Engineer: The target is bacterial single-stranded DNA-binding protein: MSHNQFQFIGNLTRDAEVRHSDSGSSRAIFDLAVNRVWRNAAGEKQEQTDFFRIKSFSALAENAGKYLGKGSKVFVQGRVEPTKFEKEGRTEYGIDFIAEEIEYLDTKAPGGQ

The starting antibody Fv, numbered sequentially along each chain, is: VH: QVQLQESGPGLVKPSETLSLTCTVSGFSIIYIMLHWVRQAPGKGLEWLGVIGGSGIALYNTPFTSRLTISVDTSKNQFSLKLSSVTAADTAVYYCARRRLLAFDHWGQGTLVTVSS VL: EIVLTQSPDFQSVTPKEKVTITCRASQSIMGFLHWYQQKPDQSPKLLIKHASTLVSGIPSRFSGSGSGTDFTLTINSLEAEDAATYYCQQSAALPRTFGQGTKLEIK

Co-folded model of the target and the binder:
Amino acid sequence: MSHNQFQFIGNLTRDAEVRHSDSGSSRAIFDLAVNRVWRNAAGEKQEQTDFFRIKSFSALAENAGKYLGKGSKVFVQGRVEPTKFEKEGRTEYGIDFIAEEIEYLDTKAPGGQ
Amino acid sequence: QVQLQESGPGLVKPSETLSLTCTVSGFSIIYIMLHWVRQAPGKGLEWLGVIGGSGIALYNTPFTSRLTISVDTSKNQFSLKLSSVTAADTAVYYCARRRLLAFDHWGQGTLVTVSS
Amino acid sequence: EIVLTQSPDFQSVTPKEKVTITCRASQSIMGFLHWYQQKPDQSPKLLIKHASTLVSGIPSRFSGSGSGTDFTLTINSLEAEDAATYYCQQSAALPRTFGQGTKLEIK
Repeated sequence: MSHNQFQFIGNLTRDAEVRHSDSGSSRAIFDLAVNRVWRNAAGEKQEQTDFFRIKSFSALAENAGKYLGKGSKVFVQGRVEPTKFEKEGRTEYGIDFIAEEIEYLDTKAPGGQ
Repeated sequence: QVQLQESGPGLVKPSETLSLTCTVSGFSIIYIMLHWVRQAPGKGLEWLGVIGGSGIALYNTPFTSRLTISVDTSKNQFSLKLSSVTAADTAVYYCARRRLLAFDHWGQGTLVTVSS
Repeated sequence: EIVLTQSPDFQSVTPKEKVTITCRASQSIMGFLHWYQQKPDQSPKLLIKHASTLVSGIPSRFSGSGSGTDFTLTINSLEAEDAATYYCQQSAALPRTFGQGTKLEIK
């Protein structure tokens, strides 16, 4: 068994977006705001919000699209997938965060309601 | 098919620590989030907390000072410790898994009695 | 926290009758309401997920309805094996909460 996992707890910055393929499979994308806190060299408390894009598929994606609106708080667990593609003669590298489990911690309906 | 089984001592003395394990078979615990739920005799169901496969746990508010939920990936087990128990902690303890929306897999439950 | 109140607490019923159990949430939970059956000395068994979706393998005499704050579990033609305690549960927010239960007994 290989080991490749991430976990984030954070709030959606906007409603989850859902796409359906011609084969009927579903994909959803949402962005999580994740807060972190530290102290600088002077001992002062600092805060920063980091943003992570989460991708999900199949039933997990369908449910995310139906139920997760802006401001929803979730606990996401999943795998990290490296990406690689050619652009203008250069190799471009990136990272996808693929959700495998989503626990809904505080749910806000899509559409700002 | 995921199977869940709770185990631990059936009797615990007041003020001591209740300690349970949930053994998962049919699936690696790194891919699931596990919940603990308990039921006092003749009473309803009470949610205790949730843990992910990496060990991040969230607890129901009344239990935050006494409850620890943890994971041992080498044994494919989750565990629960509840400190400073009283008779009010006598219950059947369940581990349960949520796949998408609801708890669709439950262990058989294990009764823990807190008695002098 | 979100409180779920079931009604009735107890009902004695005759086979083949229609039975209705209600669950009211203290605030909107949209469709995040699930129904479980629990027989004596057994763990809960999921019947209905997300208000109205019947779980595979559950008899079609069970149905669920509702959204927002008011939800209903219906057993359209009660069988003797349906004698059990029924719980609603919400998954819209932490902590997860359950209704107090509705016990059905056969006359």

Analyst: Every structure and binding outcome here is computed, and none is measured.

Engineer: VH S54, in CDR-H2, rests against target Q7 and hydrogen-bonds to it. True or false: S54→G would boost affinity.

Analyst: True, predicted affinity goes up, and this mutant becomes the parent. The glycine backbone bonds to target Q5 and Q7. Shedding the side chain may let the loop settle more comfortably against them.

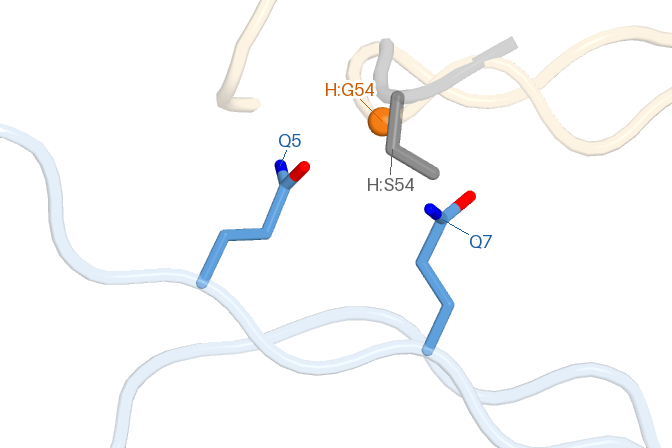
VH S54→G beside target Q5 and Q7, with the old side chain gray, the new residue orange and target residues blue. In every panel, a dashed line is a polar contact in that particular model; some don't hold up in repeat predictions, and the text doesn't count them.

Engineer: VH R98, in CDR-H3, forms a salt bridge with target E103 and bonds to the I102 backbone. Does R98→L strengthen binding?

Analyst: No, modelled binding gets weaker. Leucine only grazes target E101 and E103, and contacts with Q7 and Y67 are lost elsewhere. A hydrocarbon side chain probably offers this acidic patch too little.

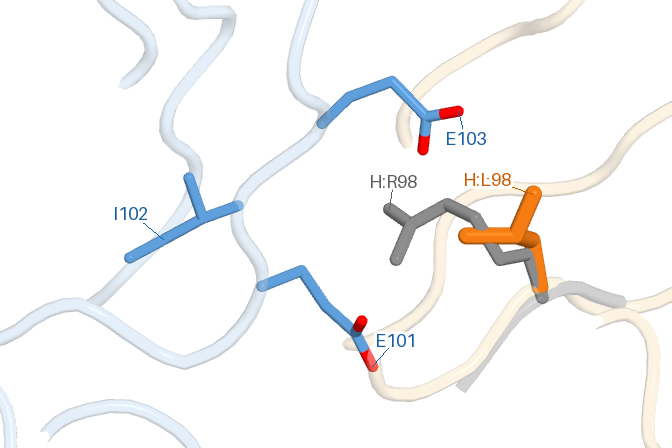
VH R98→L with target E101, I102 and E103.

Engineer: VH I56, in CDR-H2, lies against target Q7 and F75, with a backbone bond to Q7. I56→E: keep or toss?

Analyst: Toss; predicted binding worsens sharply. No reliable pose emerges, but putting a charge against the ring of target F75 is likely costly.

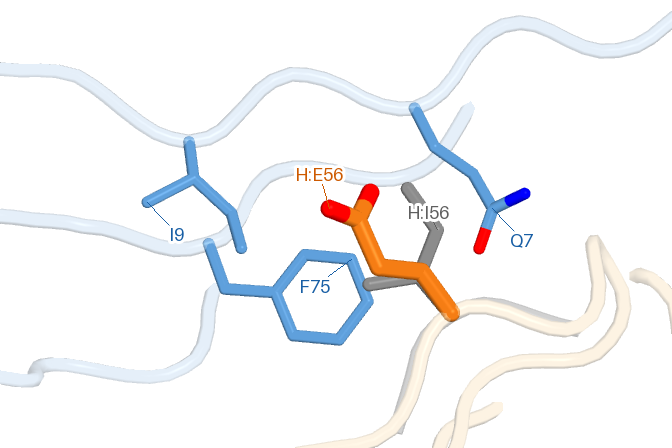
VH I56→E overlaid on the parent's pose, with target Q7, I9 and F75.

Engineer: VL R96, in CDR-L3, pairs with the charge of target E103 and bonds to the Y104 backbone. Would R96→W make the binder better?

Analyst: Probably not; it looks worse. Tryptophan leans on target L105 but replaces neither polar contact, and VH R98 loses its bond to target I102. The two arginines may support each other's contacts.

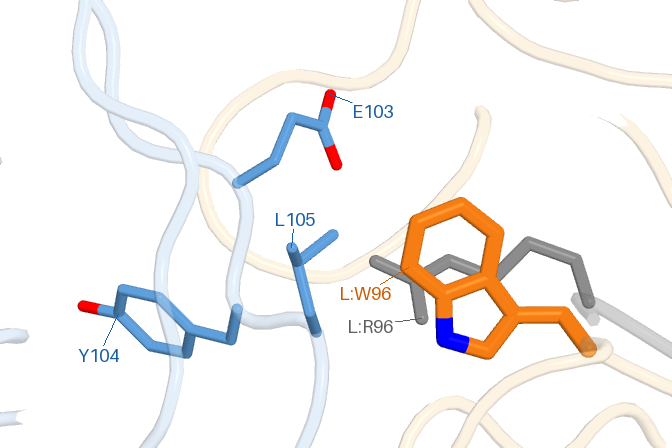
VL R96→W with target E103, Y104 and L105.

Engineer: Back to VH R98, which holds target E103 and the I102 backbone. True or false: R98→S would raise affinity.

Analyst: False; computed affinity goes down. Serine hydrogen-bonds to target E103, and VH R99 takes over from VH R97 at target E101, among other shifts. Since leucine also falls short, arginine's charge and reach both seem useful.

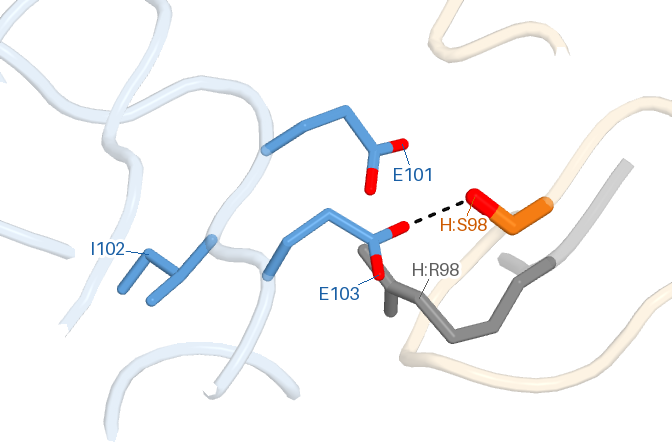
VH R98→S with target E101, I102 and E103.

Engineer: VH G54 bonds to target Q5 and Q7 through its backbone. Does G54→D strengthen binding?

Analyst: No, binding is predicted to get much weaker, with no trustworthy placement of the antibody. Aspartate probably forces bulk and charge into a close-fitting turn.

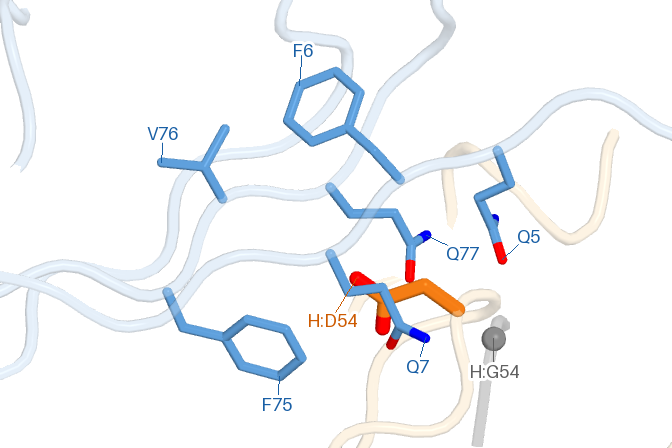
VH G54→D overlaid on the parent's pose, near target Q5, Q7, F75 and Q77.

Engineer: VH G52, also in CDR-H2, just brushes target Q7, F75 and Q77. G52→T: keep or toss?

Analyst: Toss; expected binding is far worse. The pose is too uncertain to read, though a branched side chain may simply not fit there.

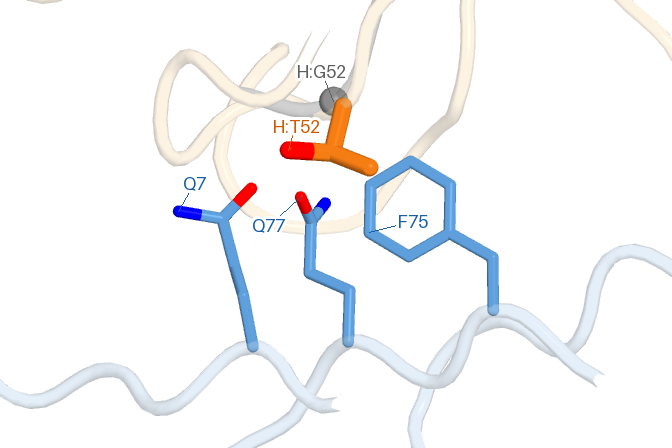
VH G52→T overlaid on the parent's pose, with target Q7, F75 and Q77.

Engineer: VL R96 engages target E103 and the Y104 backbone. Would R96→I improve the binder?

Analyst: Probably not; it looks far worse, and no dependable complex is predicted. Like tryptophan, isoleucine cannot form the salt bridge, which suggests that the positive charge matters.

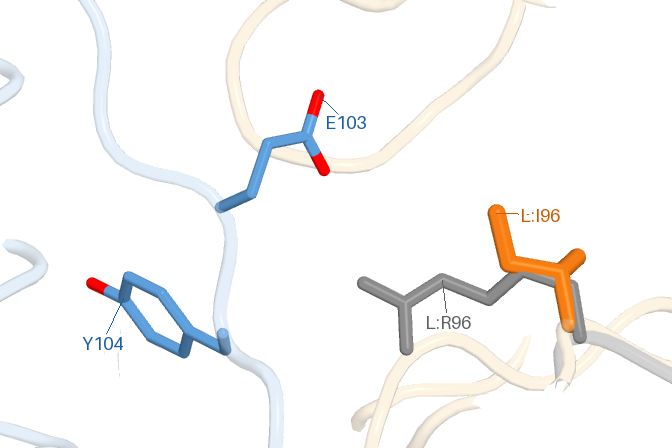
VL R96→I with target E103 and Y104.

Engineer: VH L101, in CDR-H3, sits against target Y104. True or false: L101→N would boost affinity.

Analyst: True, modelled affinity rises, and the change joins VH S54→G in the parent. Asparagine still meets target Y104, while VH Y31 gains a bond to the target's N4 backbone. A polar side chain may suit this spot, but the local contacts don't explain the gain.

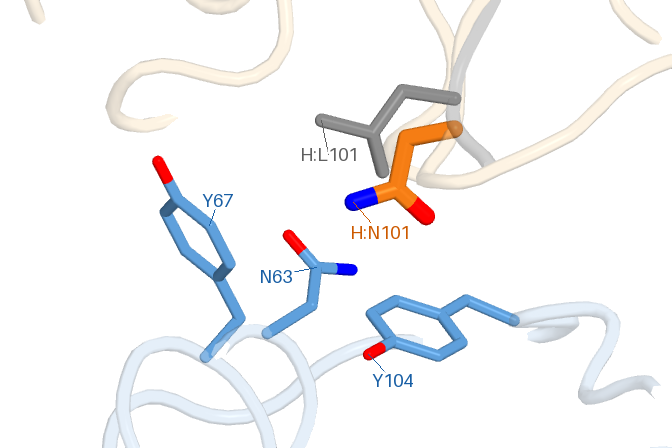
VH L101→N with target N63, Y67 and Y104.

Engineer: In this parent, VH G52 lightly touches target F75 and Q77. Does G52→Y strengthen binding?

Analyst: No, predicted binding gets far weaker. Tyrosine reaches target F75 and E103, but the antibody shifts, and CDR-H1 loses contacts with target N4, Q77 and E100. Together with the threonine mutant, this suggests there is little room here.

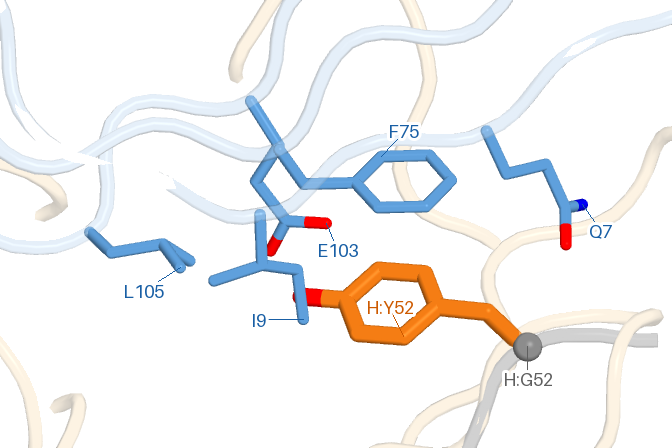
VH G52→Y with the parent overlaid on the mutant's pose, near target Q7, F75 and E103.

Engineer: VH I56 contacts target Q7 and F75. I56→F: keep or toss, binding-wise?

Analyst: Either. Computed binding is about the same, so the parent retains isoleucine. Phenylalanine preserves the backbone bond to target Q7 and nestles against I9 and F75. Given the glutamate result, hydrophobic character seems to count more than exact shape.

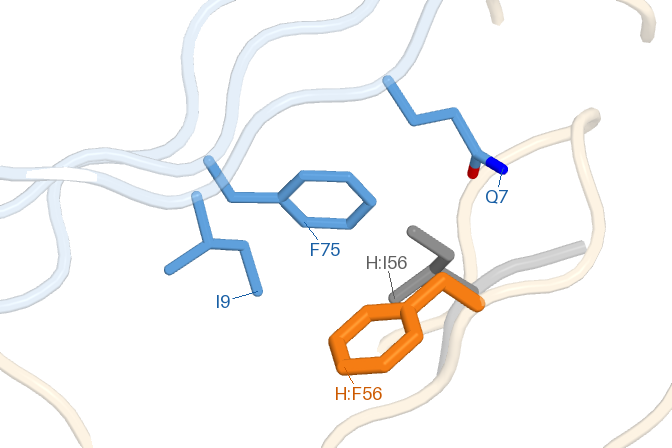
VH I56→F with target Q7, I9 and F75.

Engineer: VH M33, in CDR-H1, stretches across target F75, V76, Q77, E101 and E103. Would M33→V make the binder better?

Analyst: Probably not; it looks much worse, with no convincing pose. Short, branched valine presumably cannot span these strands as flexible methionine does.

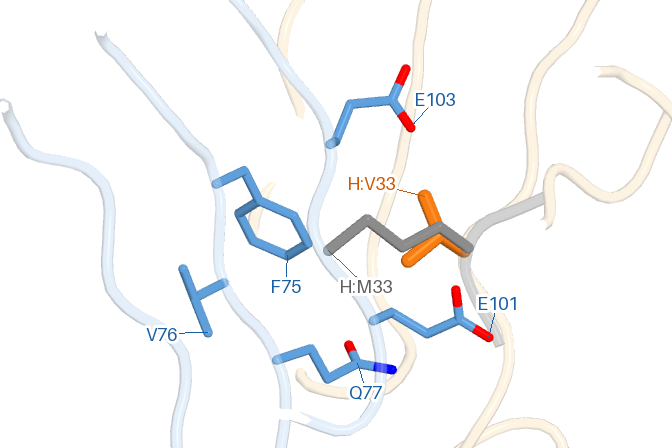
VH M33→V with target F75, V76, Q77, E101 and E103.

Engineer: The VH G54 backbone now bonds to target Q7 and Q77. True or false: G54→A would increase affinity.

Analyst: False; predicted affinity drops. Alanine touches target Q7, but both backbone bonds disappear, as does the bond from VH Y31 to target N4. Serine, aspartate and alanine all trail glycine, so the turn probably needs its small size or backbone freedom.

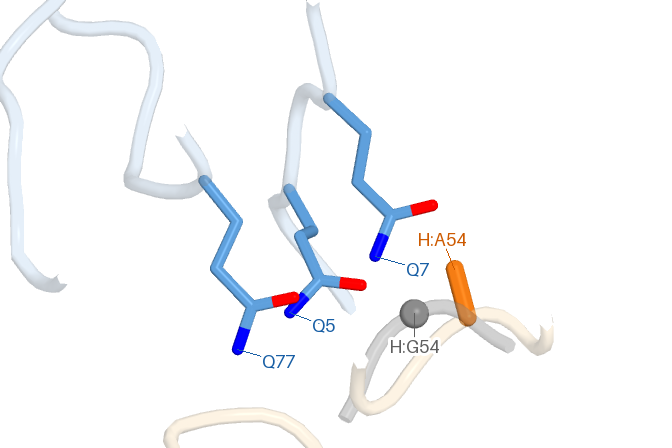
VH G54→A with target Q5, Q7 and Q77.

Engineer: VH I32, in CDR-H1, makes a backbone hydrogen bond to target Q77. Does I32→F strengthen binding?

Analyst: No, it weakens in the prediction. That bond survives, but VH G54 loses its bonds to target Q7 and Q77, and VH Y31 its bond to target N4. The larger ring may nudge the neighboring loops.

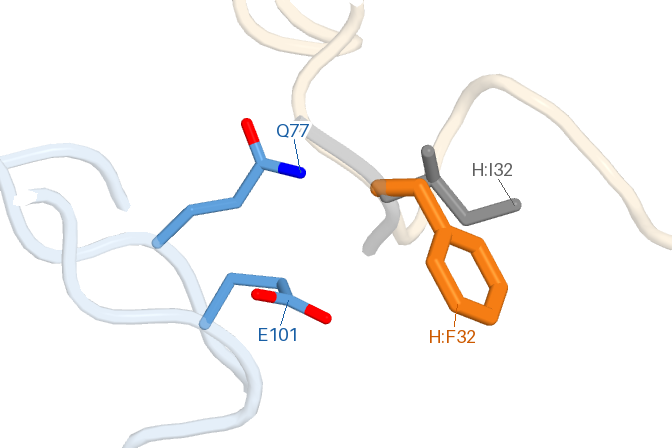
VH I32→F with target Q77 and E101.

Engineer: Next door, VH Y31 lies against target Q5, G78, R79 and E100, and bonds to Q77 and the N4 backbone. Y31→D: keep or toss?

Analyst: Toss; modelled binding worsens. Aspartate gives up the ring's broad contact and sits near target E100, where the like charges probably repel. VH G54 also loses its bond to target Q77.

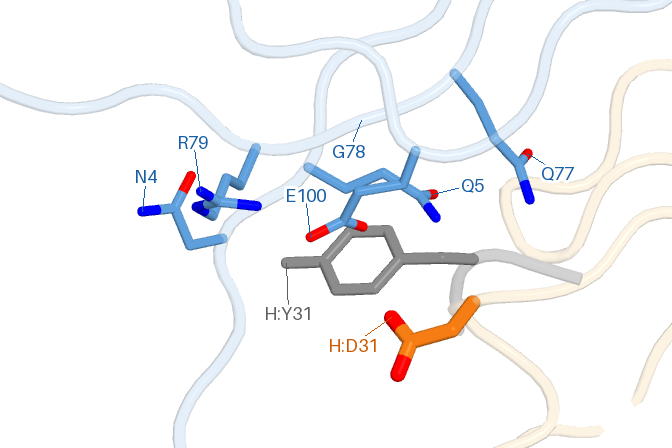
VH Y31→D with target N4, Q5, Q77, G78, R79 and E100.

Engineer: VL F32, in CDR-L1, presses against target Y67, Y104 and T107. Would F32→L make the binder better?

Analyst: Probably, yes, by a large margin, so the change is kept. Leucine retains both target tyrosines without T107, and VL M30 now reaches target Y67. The smaller side chain may let the loop fit more closely. However, VH Y31 and VH I32 lose contacts with target N4, E100 and Q77, so the contacts don't readily explain so large a gain.

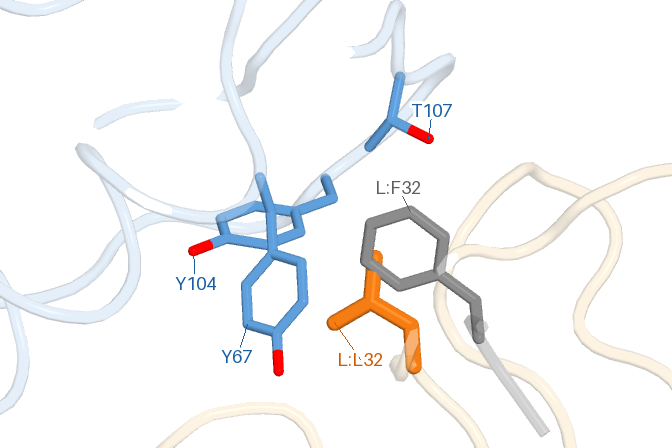
VL F32→L with target Y67, Y104 and T107.

Engineer: Which design ranks best overall?

Analyst: The one carrying VH S54→G/L101→N and VL F32→L, which is predicted to bind far better than the start and has a confidently modelled interface. Its sequence is: VH: QVQLQESGPGLVKPSETLSLTCTVSGFSIIYIMLHWVRQAPGKGLEWLGVIGGGGIALYNTPFTSRLTISVDTSKNQFSLKLSSVTAADTAVYYCARRRLNAFDHWGQGTLVTVSS VL: EIVLTQSPDFQSVTPKEKVTITCRASQSIMGLLHWYQQKPDQSPKLLIKHASTLVSGIPSRFSGSGSGTDFTLTINSLEAEDAATYYCQQSAALPRTFGQGTKLEIK

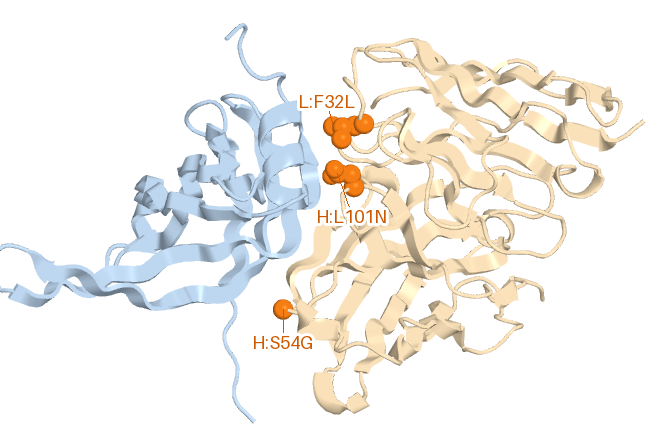
The whole final complex, with the target pale blue, the binder pale orange, and VH S54→G/L101→N and VL F32→L marked as orange spheres.

Engineer: What does this target want from a binder?

Analyst: The predictions favor long, positive side chains at its acidic strand: VH R98 and VL R96 at target E103, with VH R98 and VH R99 at target E101. Around target F75, they favor flexible methionine at VH 33 and a hydrophobic residue at VH 56, either isoleucine or phenylalanine. Near target Q5, Q7 and Q77, the antibody's backbone supplies the hydrogen bonds, and glycine is preferred at VH 52 and 54. Leucine at VL 32 suits target Y67 and Y104 better than phenylalanine does, and asparagine at VH 101 outranks leucine beside target Y104.

They argue against replacing VH R98 or VL R96 with neutral residues, adding side chains at those glycines, shortening VH M33 or enlarging VH I32. Acidic residues at VH 31, 54 and 56 are disfavored too.